Interviewer: The target is peptidyl-tRNA hydrolase from Diptera, and the binder is a 70-residue minibinder.

Target sequence: MPTSSSILQKFLSNGLAFGKSTKLALVVRTDLKMSKGKTAAQCAHAAVMCYQSSVQGTKLQNAILQRWCRLGQPKIVLRVDNFEQLNSLERQAQESNVVAALVRDAGRTQLESGTATVLGLGPAPAEDLDKLVAHLKLL

Starting binder: SRERDRRIDAALRRQLAAKRREVRELARQVLAAEGIDPARTERLKRRLEQVLDEAIAIDLELVDRKVARQ

The two are predicted to dock like this:
Amino acid sequence: MPTSSSILQKFLSNGLAFGKSTKLALVVRTDLKMSKGKTAAQCAHAAVMCYQSSVQGTKLQNAILQRWCRLGQPKIVLRVDNFEQLNSLERQAQESNVVAALVRDAGRTQLESGTATVLGLGPAPAEDLDKLVAHLKLL
Amino acid sequence: SRERDRRIDAALRRQLAAKRREVRELARQVLAAEGIDPARTERLKRRLEQVLDEAIAIDLELVDRKVARQ
């Protein structure tokens, strides 16, 4: 797949930067008041979606995934207040060429079908993720 | 030996640094040519993909060597 203009501009700003560490961020929407078990399942779903997207993504995304797996798949779970914050993060990640996977609930328990619940970001270099999420609090 | 490992890792890091500089230069050239010279743009993109493959292989070798020593 050819390299896009936005990826090229990222290379200009920091070259080819894998960073010293890679991680996956899982951003949970707290206004839904999901149970602990539901939250855990939605986070797991987001992580699997991020993995799948990275496998199917660009050469660089695949390389970051391989690095992340070899280094122990570190994850951090964060929170936002509502859908608008979650949606804004997804768009920012896409603009920065960070894998973003938005989990939508199937409607089996607690929530209407299609409700956005968790956003997975990455795996990505910690530097790239911190630009998106360093201001967020842990869940 | 630990000294041989250090020399190998240092050589790989130097090679990776050179590839990183080449990626940056190629990215600049692609952006300058895009929308102006389609044939040159595609040639530069192919070269960029090749250099990315080389850089990724060096990086993952360094990661594998680090993991093997832990």

Where do they meet?

Designer: The target offers a hydrophobic patch, formed by L8, F11, L12, L16 and F18, and a helix bearing the positive K59, R67 and R70. The binder's first helix covers much of the patch, while its second reaches both regions. These structures and all binding outcomes are computed predictions, with no assay behind them. Each design starts from the best design so far, and only improvements carry forward.

Interviewer: Do the binder substitutions E49Y, D53Q and L60E weaken or strengthen binding?

Designer: They greatly weaken predicted binding. Binder E49 and D53 give up the charges that pair with target K59, and glutamate replaces a leucine resting against target Q66, R67 and R70. Either loss could matter, but no reliable pose emerges.

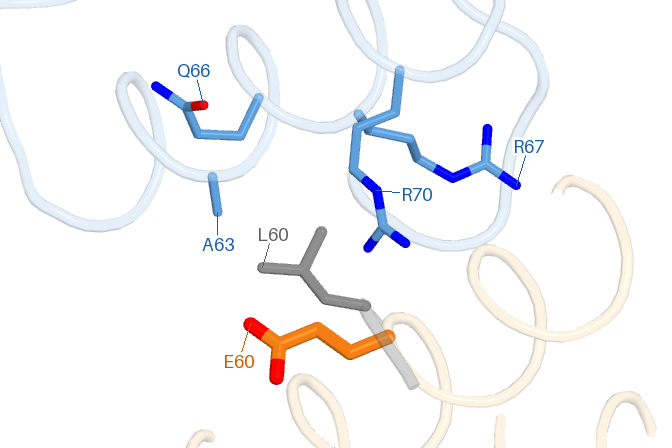
L60E beside target Q66, R67 and R70, with the old side chain gray, the new one orange and target residues blue. Each close-up shows one of several predicted models, with close polar atoms joined by dashes; the discussion ignores those that don't recur across predictions.

Interviewer: Do R20W, L52I and I56D give the target a stronger partner?

Designer: No, a far weaker one is predicted, with its placement uncertain. Binder I56 normally nestles among target F18, K59 and A63, where burying aspartate is probably costly. The other substitutions may disturb contacts with target F11 and L16.

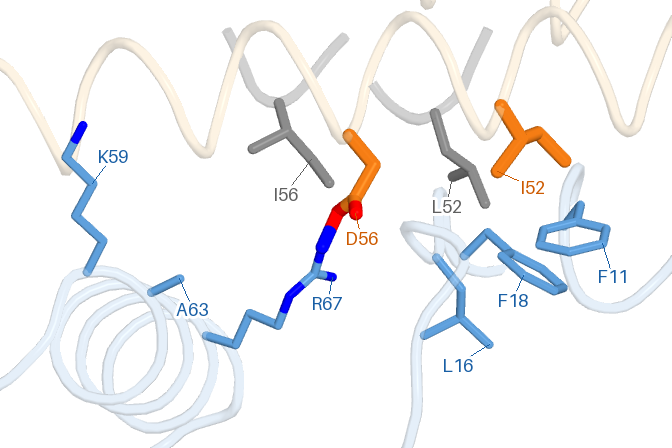
I56D and L52I near target F11, L16, F18, K59 and A63.

Interviewer: Any binding benefit from L31Q, E49D and L52D?

Designer: None, they are a large predicted liability. Binder L31 ordinarily covers target L8 and L12, and binder L52 covers target F11 and L16. Polar replacements likely suit that greasy surface poorly, though the new contacts are unresolved.

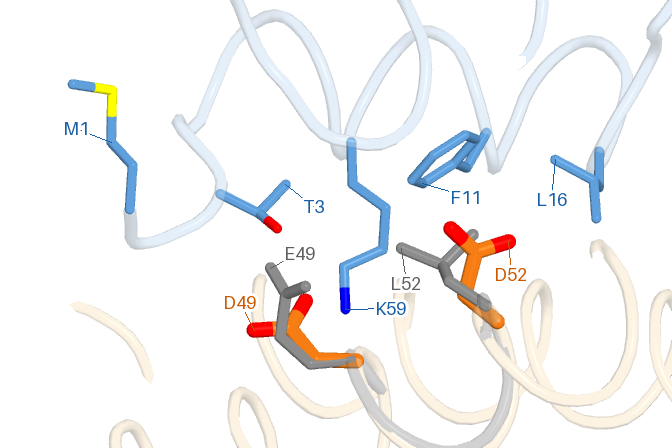
L52D and E49D, overlaid on the earlier pose, near target T3, F11, L16 and K59.

Interviewer: Do A27V, D59S and V67I weaken or strengthen binding?

Designer: They weaken it sharply in the prediction, leaving no dependable pose. Serine cannot keep binder D59's salt bridge to target R67, and valine adds bulk beside target F11 and L12, but the effects cannot be separated here.

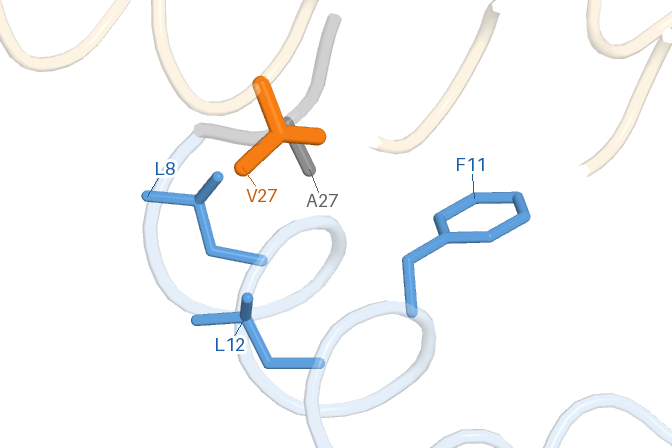
A27V beside target L8, F11 and L12.

Interviewer: Do L31I and I56L make a stronger partner?

Designer: No, a weaker one, as modelled. Binder I31 keeps target L8 but loses L12, while binder L56 keeps target F18 and A63 but loses K59. Both substitutions just move a side-chain branch, suggesting that shape matters alongside hydrophobicity.

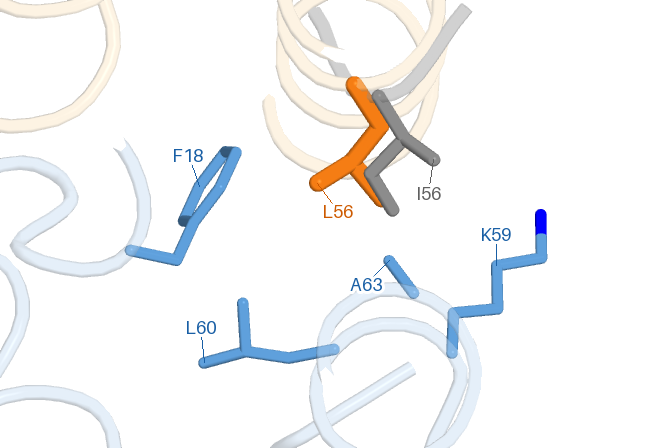
I56L among target F18, K59 and A63.

Interviewer: Any benefit from A27I, L52M and L60W?

Designer: None, predicted binding suffers badly. The original residues touch target F11, L12 and L16 and the stretch from Q66 to R70. Larger or longer replacements may crowd these surfaces, but the pose is too uncertain to tell.

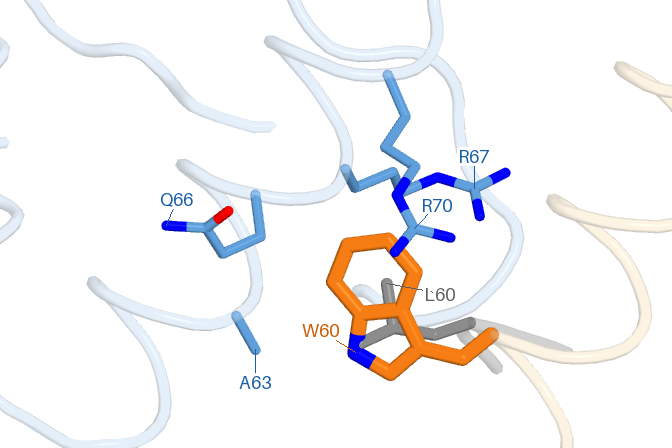
L60W near target A63, Q66, R67 and R70.

Interviewer: Is binding weaker or stronger with E49Q, L52R and L60A?

Designer: Much weaker, by prediction, and the binder has no settled position. Glutamine forfeits a salt bridge to target K59, arginine brings charge to target F11, and alanine offers the target helix little surface. Each plausibly contributes.

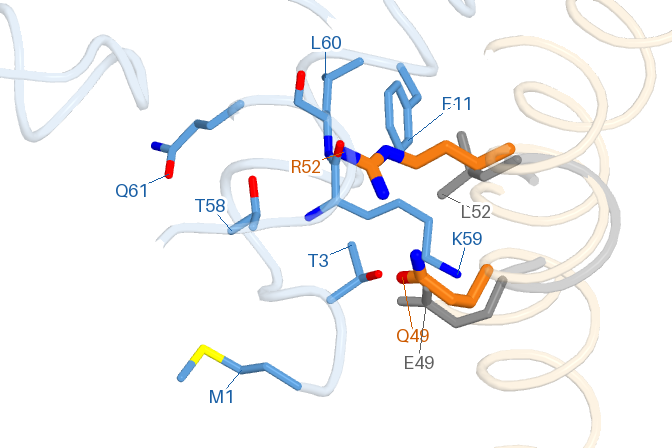
L52R and E49Q, overlaid on the earlier pose, near target T3, F11 and K59.

Interviewer: Does the target get a stronger partner from R24H and A27K?

Designer: No, a weaker one is expected. Binder H24 touches target L16 instead of L12 and G15, and binder K27 hydrogen-bonds to target F11's backbone. But the pose shifts, and binder R20, V23 and V30 lose packing, perhaps to make room for lysine.

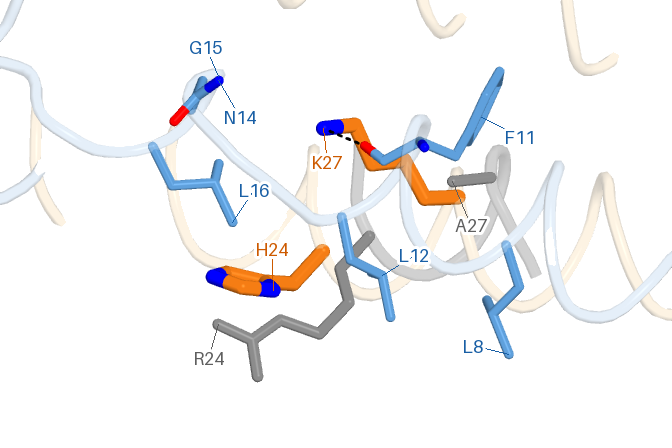
A27K and R24H beside target F11, L12, G15 and L16.

Interviewer: Any benefit from R20K, A27V and E34D?

Designer: No predicted benefit, no harm, so the starting design stays. Binder K20 still touches target L16 but lacks arginine's backbone hydrogen bond. Binder V27 keeps target F11 and trades L12 for L8, while binder position 34 loses only a glancing contact. Valine at 27 thus seems tolerable in this setting.

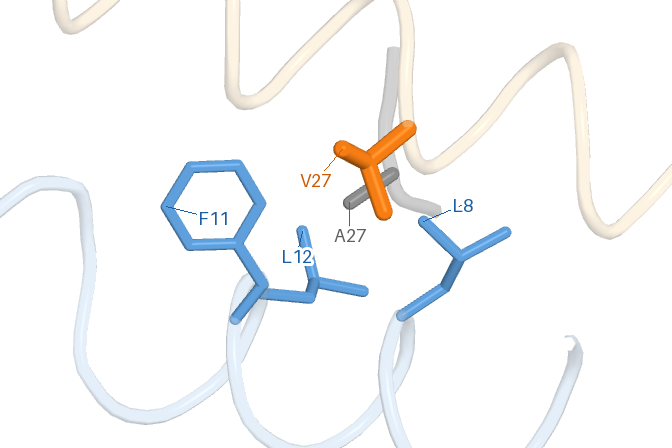
A27V near target L8, F11 and L12.

Interviewer: Do V23I, A55Y and L60F weaken or strengthen binding?

Designer: They strengthen predicted binding, making this the best design so far. Binder I23 reaches target L16 as well as F11. Where alanine hardly made contact, binder Y55 lies against target L16 and F18 and hydrogen-bonds to L16's backbone. Binder F60 adds target A63 to leucine's contacts. Together they probably fill spare space, although binder A27 and L31 lose target L12.

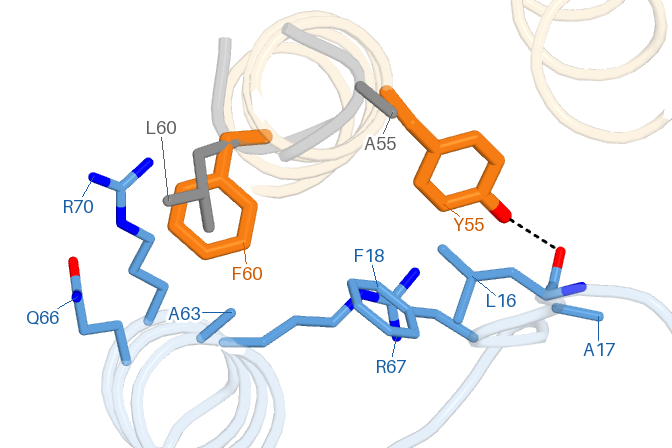
L60F and A55Y with target L16, F18, A63, Q66, R67 and R70.

Interviewer: On that background, do R24K and A27F make a stronger partner?

Designer: No, the model gives a weaker one. Binder K24 lacks arginine's hydrogen bond to target L12's backbone. Binder F27 leaves target F11 for L8, Q9 and L12, while binder R28, V30 and L31 lose their packing. The ring may displace its neighbours.

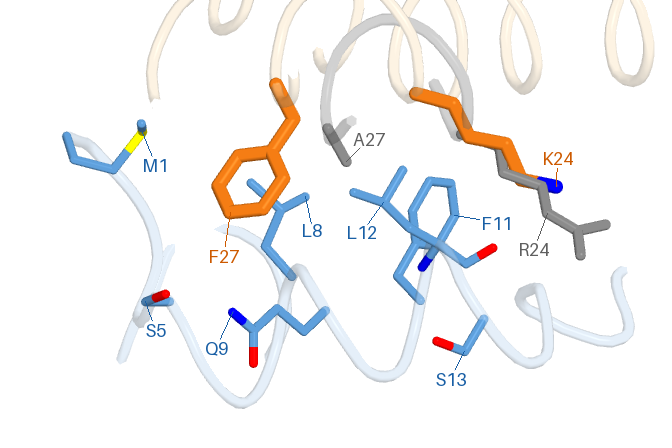
A27F and R24K near target L8, Q9, F11 and L12.

Interviewer: Any benefit from R20L, E49D and F60Q?

Designer: None, they are a predicted liability. Binder Q60 only grazes target R70, a likely cost after phenylalanine's broad contact. Binder L20 touches target F11 and L16 but loses the backbone hydrogen bond, while binder D49 retains the salt bridge to target K59.

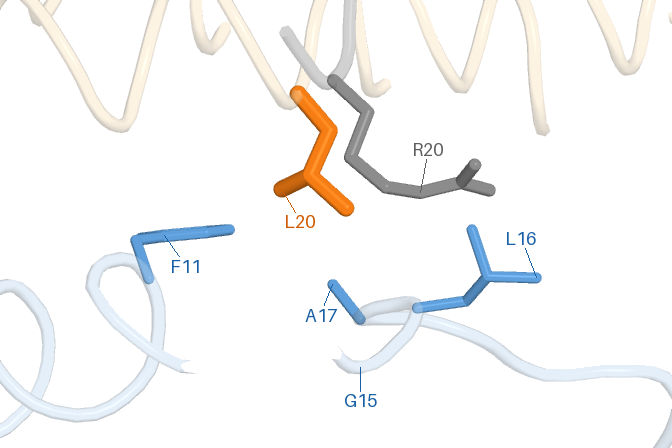
R20L beside target F11, G15 and L16.

Interviewer: Do E42Y, I56L and F60Y weaken or strengthen binding?

Designer: They weaken computed binding greatly. Binder position 42 stays off the interface, and binder L56 keeps isoleucine's partners. Binder Y60 retains target R70 but loses A63, Q66 and R67. Its added hydroxyl may fit poorly, though that substitution is not isolated.

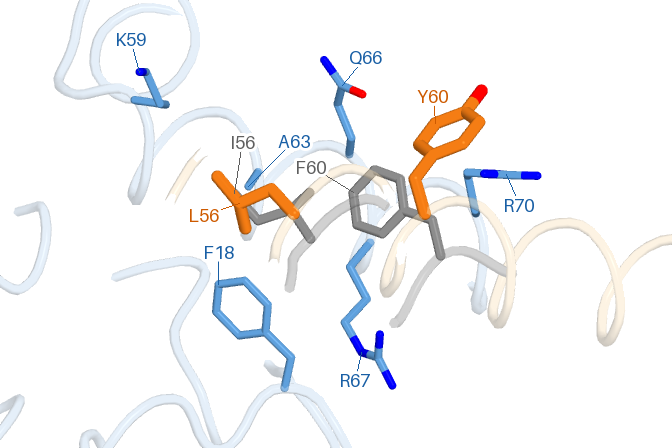
F60Y and I56L among target F18, K59, A63, Q66, R67 and R70.

Interviewer: Do E49D and F60N offer a stronger partner than the best design so far?

Designer: No, a weaker one is predicted. Binder D49 still pairs with target K59, but binder N60 merely brushes target R70. A short polar amide apparently cannot replace a ring spanning that helix.

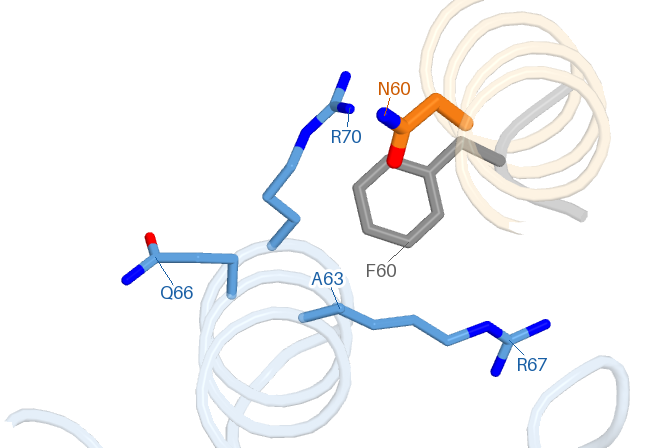
F60N beside target A63, Q66, R67 and R70.

Interviewer: Any benefit from V30I and E49D?

Designer: Yes, a predicted benefit, and both carry forward. Binder I30 stays against target L8 with a larger side chain. Binder D49 keeps the salt bridge to target K59 and exchanges packing for a backbone hydrogen bond with it. Either could help, and earlier setbacks involving E49D probably reflect the accompanying substitutions.

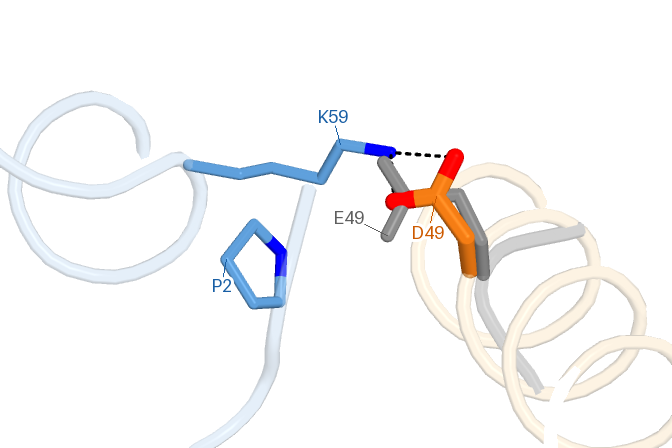
E49D near target P2 and K59.

Interviewer: Do R24L, Y55M and F60Y weaken or strengthen that design's binding?

Designer: They weaken it severely in the model. Binder L24 loses arginine's hydrogen bonds to the backbone of target L12 and N14 and makes no lasting contact. Binder M55 keeps target F18 but loses L16, and binder Y60 holds only target Q66. The losses probably compound.

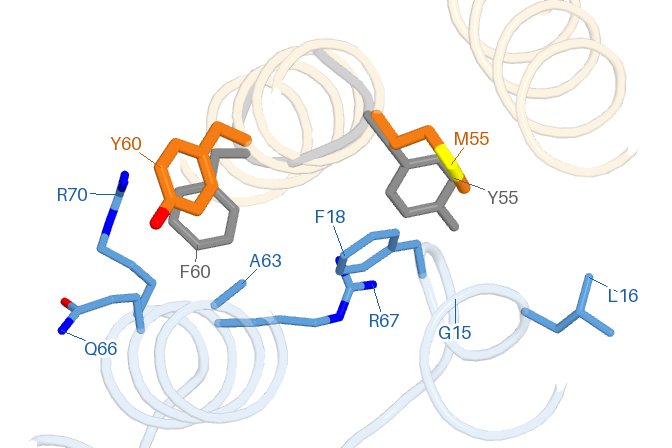
F60Y and Y55M with target L16, F18, A63, Q66, R67 and R70.

Interviewer: Do L52Y and D59E make a stronger partner?

Designer: No, a much weaker one is expected, without a trustworthy pose. Tyrosine may be too bulky where binder L52 meets target F11, and glutamate may be too long where binder D59 meets target F18 and R67.

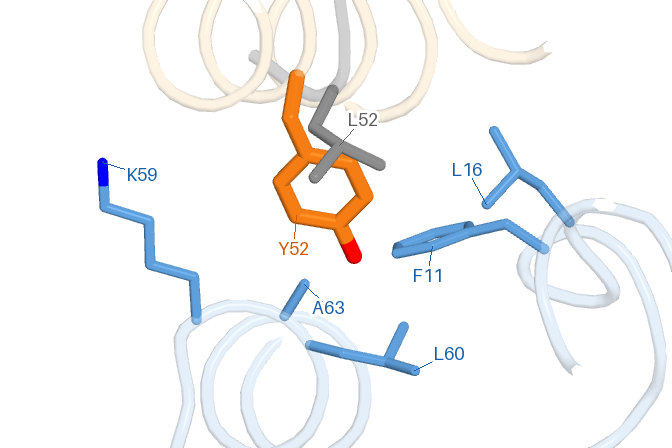
L52Y near target F11, L16 and K59.

Interviewer: Any benefit from R20L and E42R?

Designer: None, predicted binding falls. Binder L20 keeps target L16 but loses G15 and A17, and binder Y55 loses its hydrogen bond to that loop. Binder position 42 makes no stable contact either way, so a looser hold on the loop is the likelier explanation.

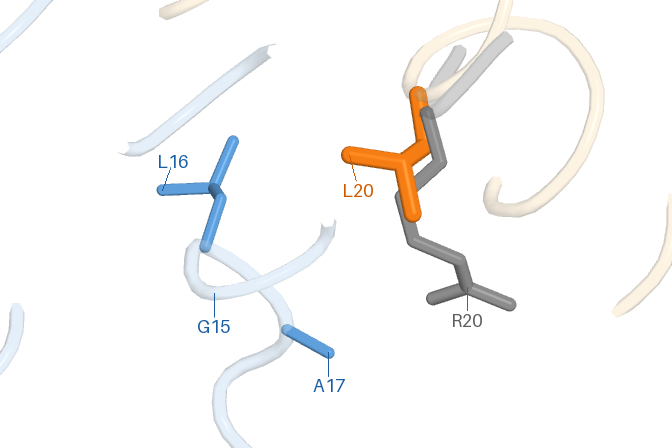
R20L beside target G15, L16 and A17.

Interviewer: Which design is best overall?

Designer: The one carrying V23I, V30I, E49D, A55Y and L60F. It is predicted to bind far better than the start, with a confidently modelled interface.

Final binder: SRERDRRIDAALRRQLAAKRREIRELARQILAAEGIDPARTERLKRRLDQVLDEYIAIDFELVDRKVARQ

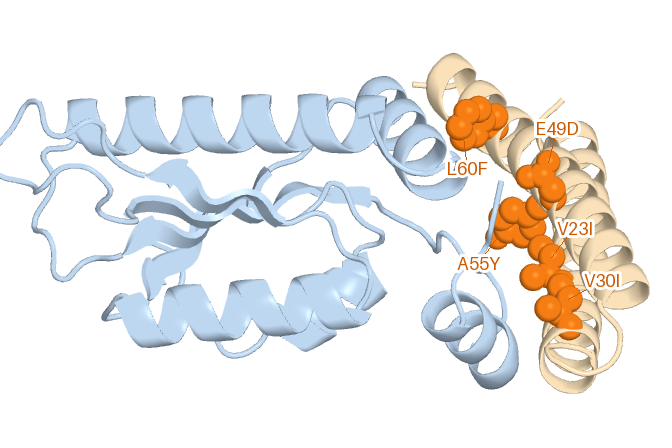
The final complex, with the target pale blue, the binder pale orange and side chains that differ from the start as orange spheres.

Interviewer: What does this target want from a binder?

Designer: The predictions favor closely fitting aliphatic side chains over the target's hydrophobic patch: binder I23, I30, L31, L48, L52 and I56, with something small at 27. Along the target's L12 to F18 stretch, they favor binder R20, R24 and Y55, which combine reach with hydrogen-bonding groups. Against the target's positive helix, they favor binder F60 and V63 for packing, surrounded by acids: binder D49 and D53 for target K59, binder D59 for target R67, and binder D64 for target R70.

Because substitutions come in groups, individual preferences remain inferences. Still, the predictions argue against charge or extra bulk at binder position 52, large residues at 27, leucine at 20, replacing R24 or I56, and polar groups at 60, even tyrosine's hydroxyl.